Redesigning a Nanobody Against a LytTR Family Regulator

The target was a LytTR family transcriptional regulator from Paenibacillus piri.

Target sequence, possibly a single domain: MIILKLRVYNIPTISVSTNELVSINLNDIERFEKEGRYTIASIGDDRFKFHFFDLETIESLFLDEGLWLTDRSNVVNLHKVVQYDKKYGNLYFADSTRPASVAKINFKLVEQELTKIGLAKVI

Starting nanobody, numbered sequentially along the chain: EVQLVESGGGLVQPGGSLRLSCAASGFPFIFFSMSWVRQAPGKGLEWVSYITAGGSIINYADSVKGRFTISRDNSKNTLYLQMNSLRAEDTASYYCARTVYGRRNYDVWGQGTLVTVSS

All structures and outcomes described here were predicted by computation, and none was measured experimentally.

Round 1 changed G to Y at position 55 and S to Y at position 56 in the binder's CDR2. Both original backbones hydrogen bonded to target D28, while S56 also packed against target I24 and D28 and bonded through its hydroxyl to D28 and the N25 backbone. As for this pair, the binder ended up with weaker predicted binding, and the starting design remained the parent sequence. No reliable bound arrangement emerged. Two aromatic rings may have crowded a closely fitted turn, although neither could be blamed individually.

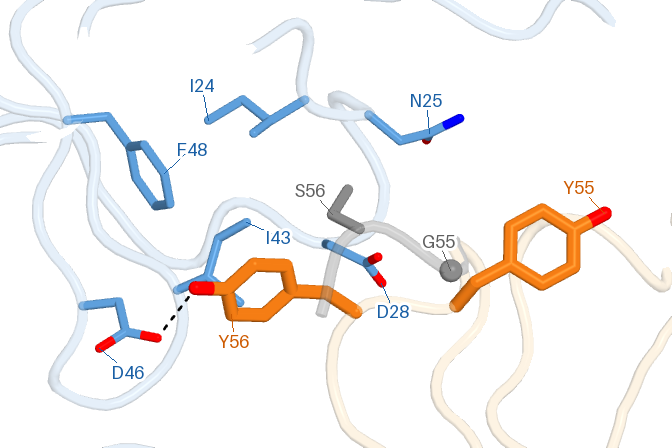
G to Y at position 55 and S to Y at position 56 near target I24, N25 and D28, with old side chains gray, new ones orange and target residues blue. In every panel, a dashed line is a polar contact in that particular model; the discussion ignores those that don't recur across predictions.

Round 2 changed F to H at position 31 in CDR1 and A to S at position 53 in CDR2. F31 lay against target N27, H79 and L119 and bonded to K80 through its backbone, while the A53 backbone bonded to target D28. The verdict was improved predicted binding, and both substitutions entered the parent sequence. H31 gave up only the N27 contact, and S53 added hydrogen bonds to target D28 and K80. A small hydroxyl linking two charged residues plausibly helped, but its effect was not isolated.

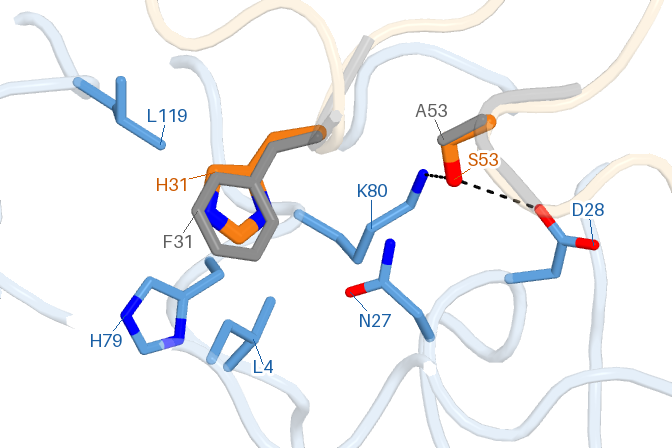
F to H at position 31 and A to S at position 53, with target N27, D28, H79, K80 and L119.

Round 3 changed I to S at position 30 and G to N at position 54. I30 touched target R7 and made a backbone hydrogen bond to N27, and the G54 backbone bonded to target D28. Once these were introduced, the predicted interaction persisted at about the same strength, so the parent sequence stood. S30 had no lasting contact, but N54 added packing against target N25, and binder H31 gained a bond to the target H79 backbone. Gains and losses may have cancelled.

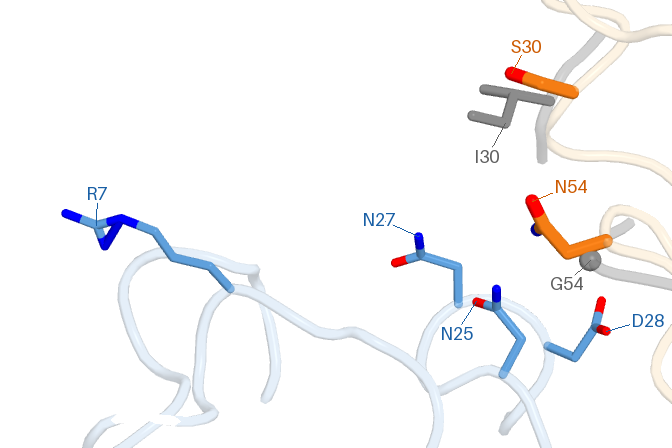
I to S at position 30 and G to N at position 54, with target R7, N25, N27 and D28.

Round 4 changed G to A at position 54 and, in CDR3, T to P at position 99 and R to P at position 103. G54 bonded to target D28, T99 grazed target A94 and D95, and R103 had no persistent partner. As for this combination, the binder was predicted to bind better, and all three substitutions were kept. A54 retained the bond and reached target N25, while both prolines only brushed A94 and D95. Binder F32 gained target V82, and H31 lost target L119. The added methyl group may have improved the fit, or the prolines may have stiffened CDR3.

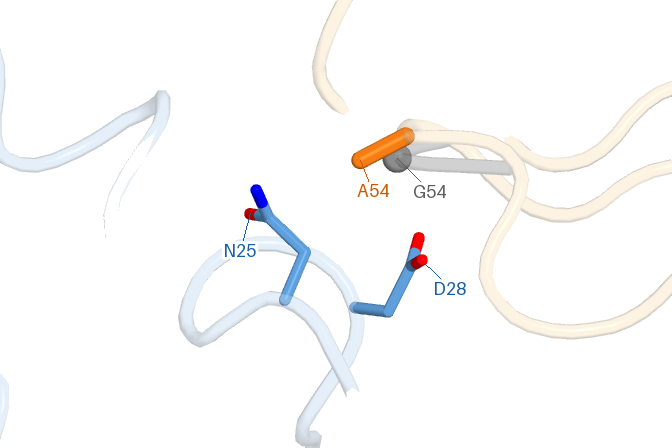
G to A at position 54, with target N25 and D28.

Round 5 changed Y to I at position 50, where the CDR2 tyrosine hydrogen bonded to target D95. The verdict was reduced predicted binding, and the substitution was dropped. I50 made no stable contact, and binder I57 lost its packing against target D46. Isoleucine is shorter and has no hydroxyl, so losing the bond to the carboxylate was the likely cost.

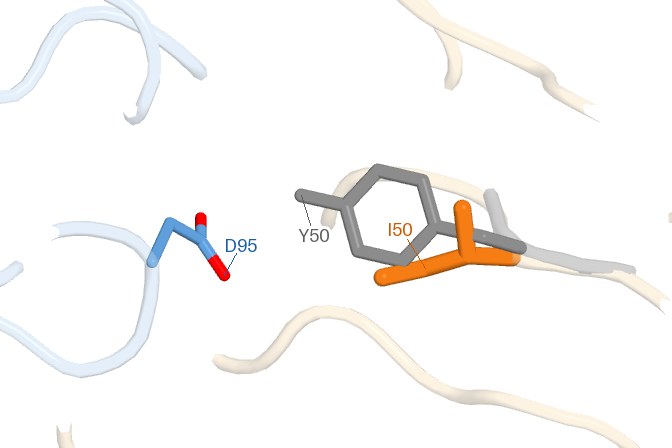
Y to I at position 50, with target D95.

Round 6 changed V to L at position 100, a CDR3 residue resting against target V82. Once leucine was introduced, predicted binding stayed much the same, and the parent sequence kept valine. L100 touched both target V82 and A94, but binder Y101 lost a backbone bond to target F93, perhaps offsetting the extra packing.

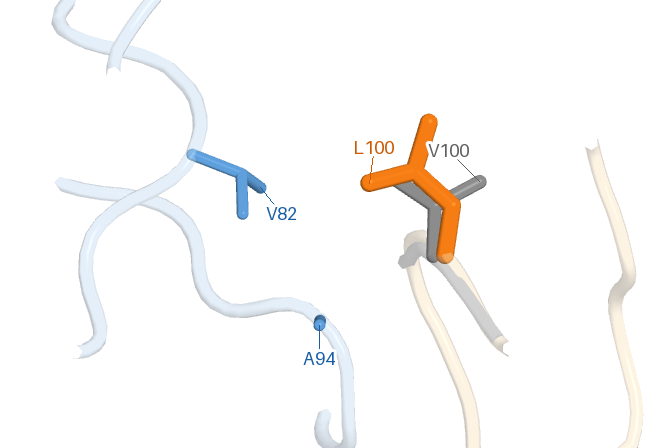
V to L at position 100, with target V82 and A94.

Round 7 changed S to K at position 33, T to H at position 52 and G to N at position 102. S33 hydrogen bonded to target D95, T52 bonded to and packed against target D28, and G102 paired backbones with target A94. As for this trio, the binder ended up far worse in predicted binding, and it was discarded. The complex could not be modelled with confidence. Each substitution enlarged a small, hydrogen bonded residue, making crowding a reasonable guess.

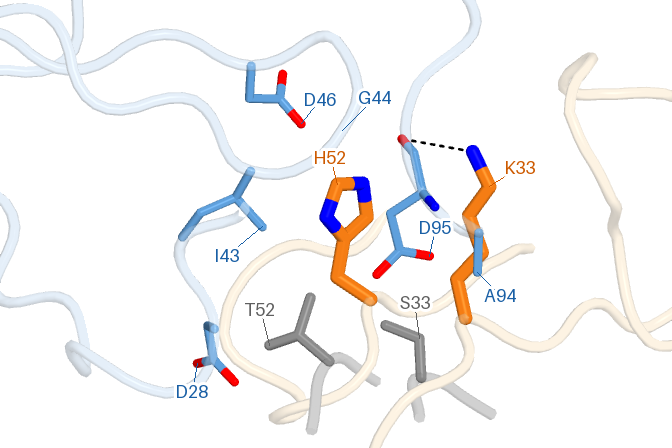
S to K at position 33 and T to H at position 52, with target D28, A94 and D95.

Round 8 changed Y to F at position 50 and S to G at position 56. Y50 bonded to target D95, and S56 engaged target I24, N25 and D28. The verdict was greatly reduced predicted binding, leaving the parent sequence unchanged. No dependable placement was found. Both substitutions removed a hydroxyl that had bonded to an aspartate, suggesting that at least one of those groups mattered.

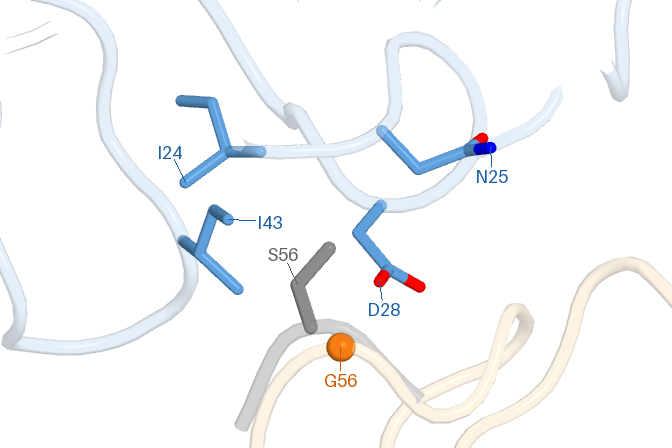
S to G at position 56, with target I24, N25, D28 and I43.

Round 9 changed P to G at position 99, Y to N at position 101 and P to N at position 103. The prolines skimmed target A94 and D95. Y101 packed against target V82, Q83 and Y92, hydrogen bonded to Q83, and paired backbones with F93 and A94. Once these were introduced, the predicted interaction weakened, and none was retained. N101 kept only the A94 bond and touched target T97, while G99 and N103 made marginal contact. Among other shifts, binder Y50 lost target D95. Lost aromatic packing and a looser loop were both plausible causes.

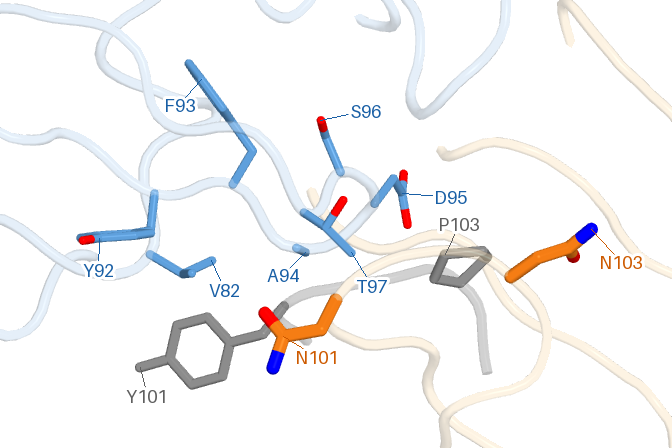
Y to N at position 101 and P to N at position 103, with target V82, Y92, A94 and T97.

Round 10 changed G to E at position 55, whose backbone bonded to target D28. The verdict was improved predicted binding, and E55 joined the parent sequence. The backbone bond survived, and binder H31 regained target L119. The glutamate side chain found no partner, so the contacts did not clearly explain the gain.

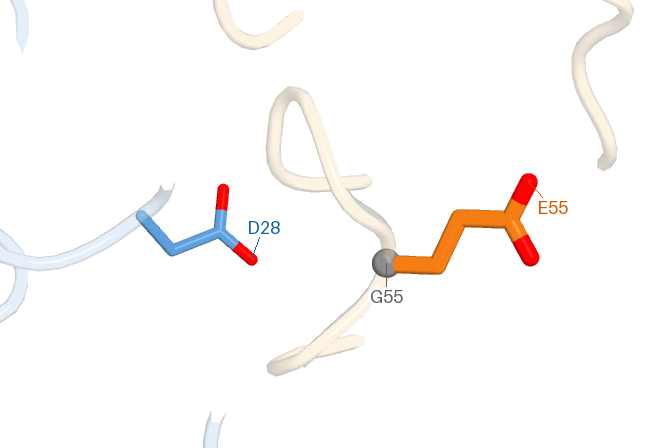
G to E at position 55, with target D28.

Round 11 changed H to S at position 31, Y to F at position 50 and I to L at position 57. H31 contacted target H79, K80 and L119, Y50 bonded to target D95, and I57 lay against target I43, D46 and F48. As for these substitutions, the binder was predicted to bind far worse, and they were set aside. S31 kept only its backbone bond to K80, F50 scarcely reached D95, and L57 lost F48. Losses at three separate patches probably added up.

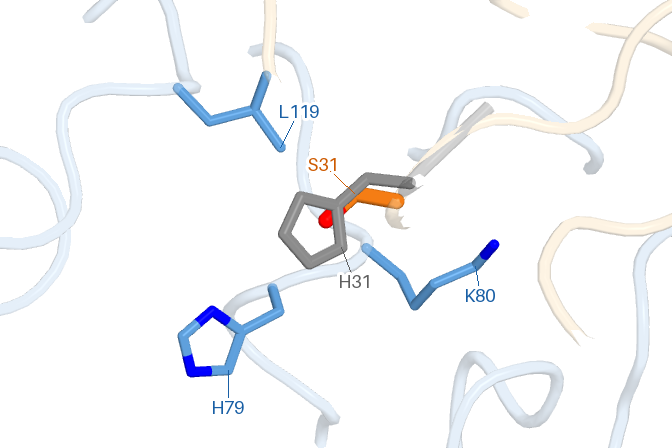
H to S at position 31, with target H79, K80 and L119.

Round 12 changed G to R at position 102, where the binder's backbone paired with that of target A94. The verdict was sharply reduced predicted binding, so glycine stayed. R102 lost the bond and merely grazed target A94 and T97, and binder V100 lost target V82. This single substitution suggested that the close approach of the backbones left little room for a large side chain.

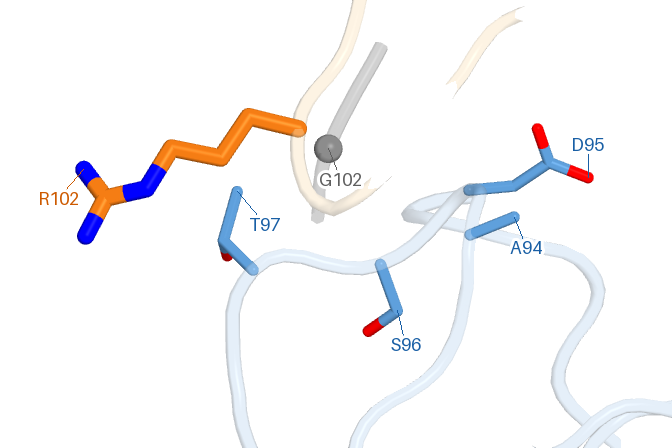
G to R at position 102, with target A94, D95, S96 and T97.

Round 13 changed Y to L at position 50 and Y to W at position 101. Y50 bonded to target D95, while Y101 engaged target V82, Q83 and Y92 through A94. Once both were introduced, the predicted interaction weakened greatly, and the parent sequence stood. The binder shifted, leaving L50 without a steady partner and W101 touching only Y92. Binder F32 and V100 also lost packing. The larger ring may have fitted poorly, compounding the missing D95 bond.

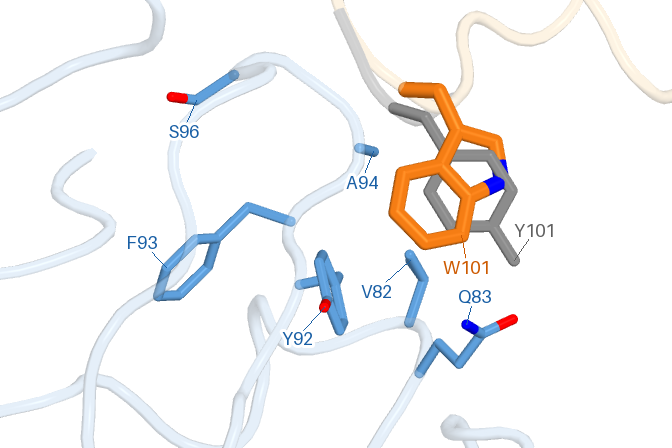
Y to W at position 101, with target V82, Q83, Y92, F93 and A94.

Round 14 changed F to M at position 32, S to R at position 33 and Y to N at position 101. F32 touched target V82, A94 and L119, S33 bonded to target D95, and Y101 covered target V82, Q83 and Y92. As for this set, predicted binding ended up far worse, and nothing was carried forward. R33 formed a salt bridge with D95, but binder Y50 lost its bond there. M32 kept only L119, and N101 only a backbone bond to A94. The charge pair apparently could not repay these losses.

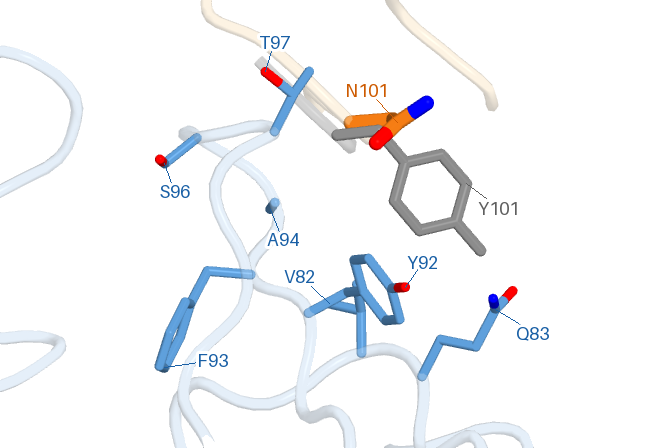
Y to N at position 101, with target V82, Q83, Y92 and A94.

Round 15 changed F to G at position 32, S to T at position 33 and Y to N at position 101, starting from the same aromatic contacts around target V82 and the same bond to D95. The verdict was much lower predicted binding, and the variant was discarded. T33 bonded to and packed against D95, but binder Y50 again lost its bond. G32 had no stable contact, and N101 held only a backbone bond to target F93. Removing both rings probably stripped away important nonpolar packing.

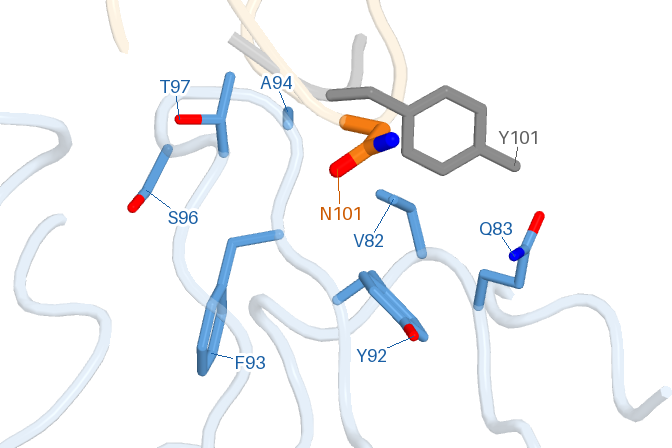
Y to N at position 101, with target V82, Q83, Y92 and F93.

Round 16 changed H to Y at position 31 and Y to F at position 101. H31 contacted target H79, K80 and L119, and Y101 supplemented its packing and backbone pairing with a hydrogen bond to target Q83. Once these were introduced, the predicted interaction strengthened, and both entered the parent sequence. Y31 kept the same partners, and F101 lost only the Q83 bond. The hydroxyl at 101 thus seemed dispensable, and the larger ring at 31 may have packed better, though neither could be credited alone.

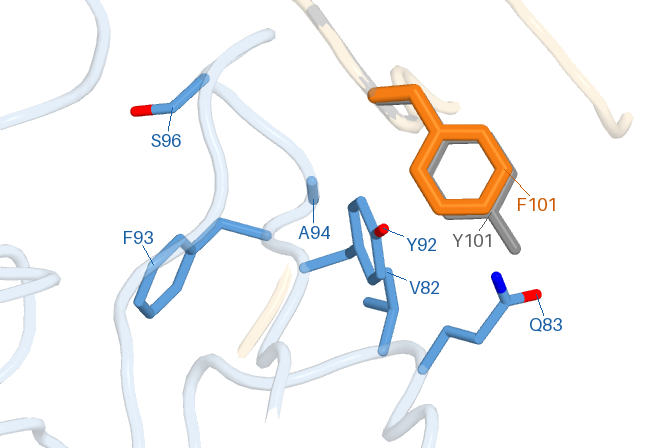
Y to F at position 101, with target V82, Q83, Y92, F93 and A94.

Round 17 changed T to N at position 52 and G to M at position 102. T52 packed against and bonded to target D28, and G102 paired with the target A94 backbone. As for this pair, the binder was predicted to bind far worse, and neither was kept. No trustworthy complex emerged. Crowding at 102 would agree with round 12, although N52 may also have contributed.

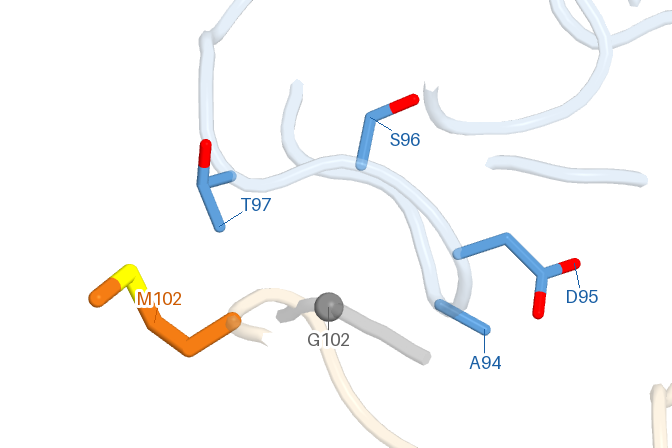
G to M at position 102 near target A94 through T97, with the variant superimposed on the earlier design's pose.

Round 18 changed F to L at position 32, G to L at position 102 and P to L at position 103. F32 touched target V82 and L119, G102 bonded to target A94, and P103 brushed target A94 and D95. The verdict was greatly reduced predicted binding, and the parent sequence was retained. L32 kept only L119, L102 lost steady contact, and L103 grazed target T97. Binder P99 gained packing against A94, but Y31, V100 and F101 each lost a contact. Bulk at 102 again seemed likely to have disturbed CDR3.

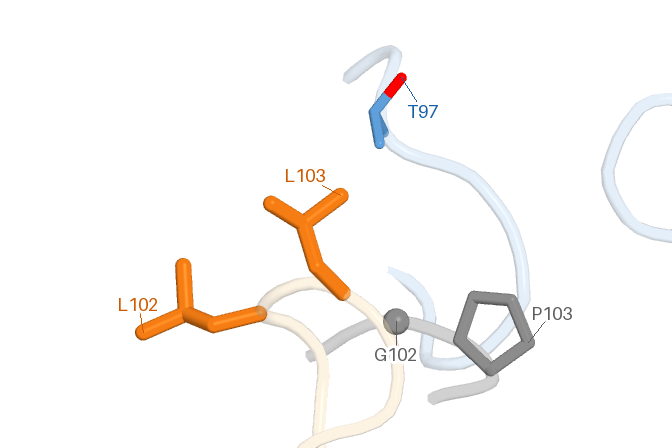
G to L at position 102 and P to L at position 103 near target T97, with the old binder superimposed on the new pose.

The best design came from round 16 and was predicted to bind far better than the start, with a confidently modelled interface. It carried the new residues Y31, S53, A54, E55, P99, F101 and P103.

Final sequence: EVQLVESGGGLVQPGGSLRLSCAASGFPFIYFSMSWVRQAPGKGLEWVSYITSAESIINYADSVKGRFTISRDNSKNTLYLQMNSLRAEDTASYYCARPVFGPRNYDVWGQGTLVTVSS

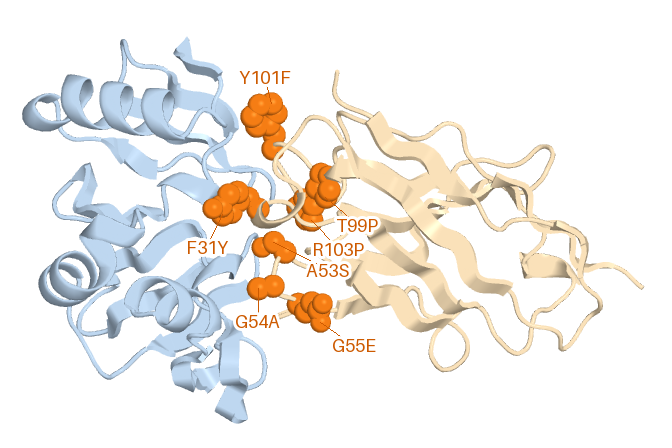
The whole final complex, with the target pale blue, the binder pale orange and side chains that differ from the start as orange spheres.

Against this target, the predictions favored a CDR2 turn that surrounded target D28 with backbone hydrogen bonds and the small hydroxyl side chains of binder T52, S53 and S56. Alanine suited position 54, glutamate improved on glycine at 55, and I57 packed against target I43, D46 and F48. Target D95 was best met by the hydroxyls of binder S33 and Y50. Aromatic residues at binder positions 31, 32 and 101 covered target H79, L119, V82 and Y92, while the backbone of binder positions 100 to 102 paired with target F93 and A94.

The predictions argued most directly against replacing binder Y50 or G102, since every such variant fared worse, including a single substitution at each. On the less certain evidence of combined substitutions, they also disfavored replacing F32, S33, T52 or S56, and placing asparagine or tryptophan at 101, where phenylalanine or tyrosine fitted best.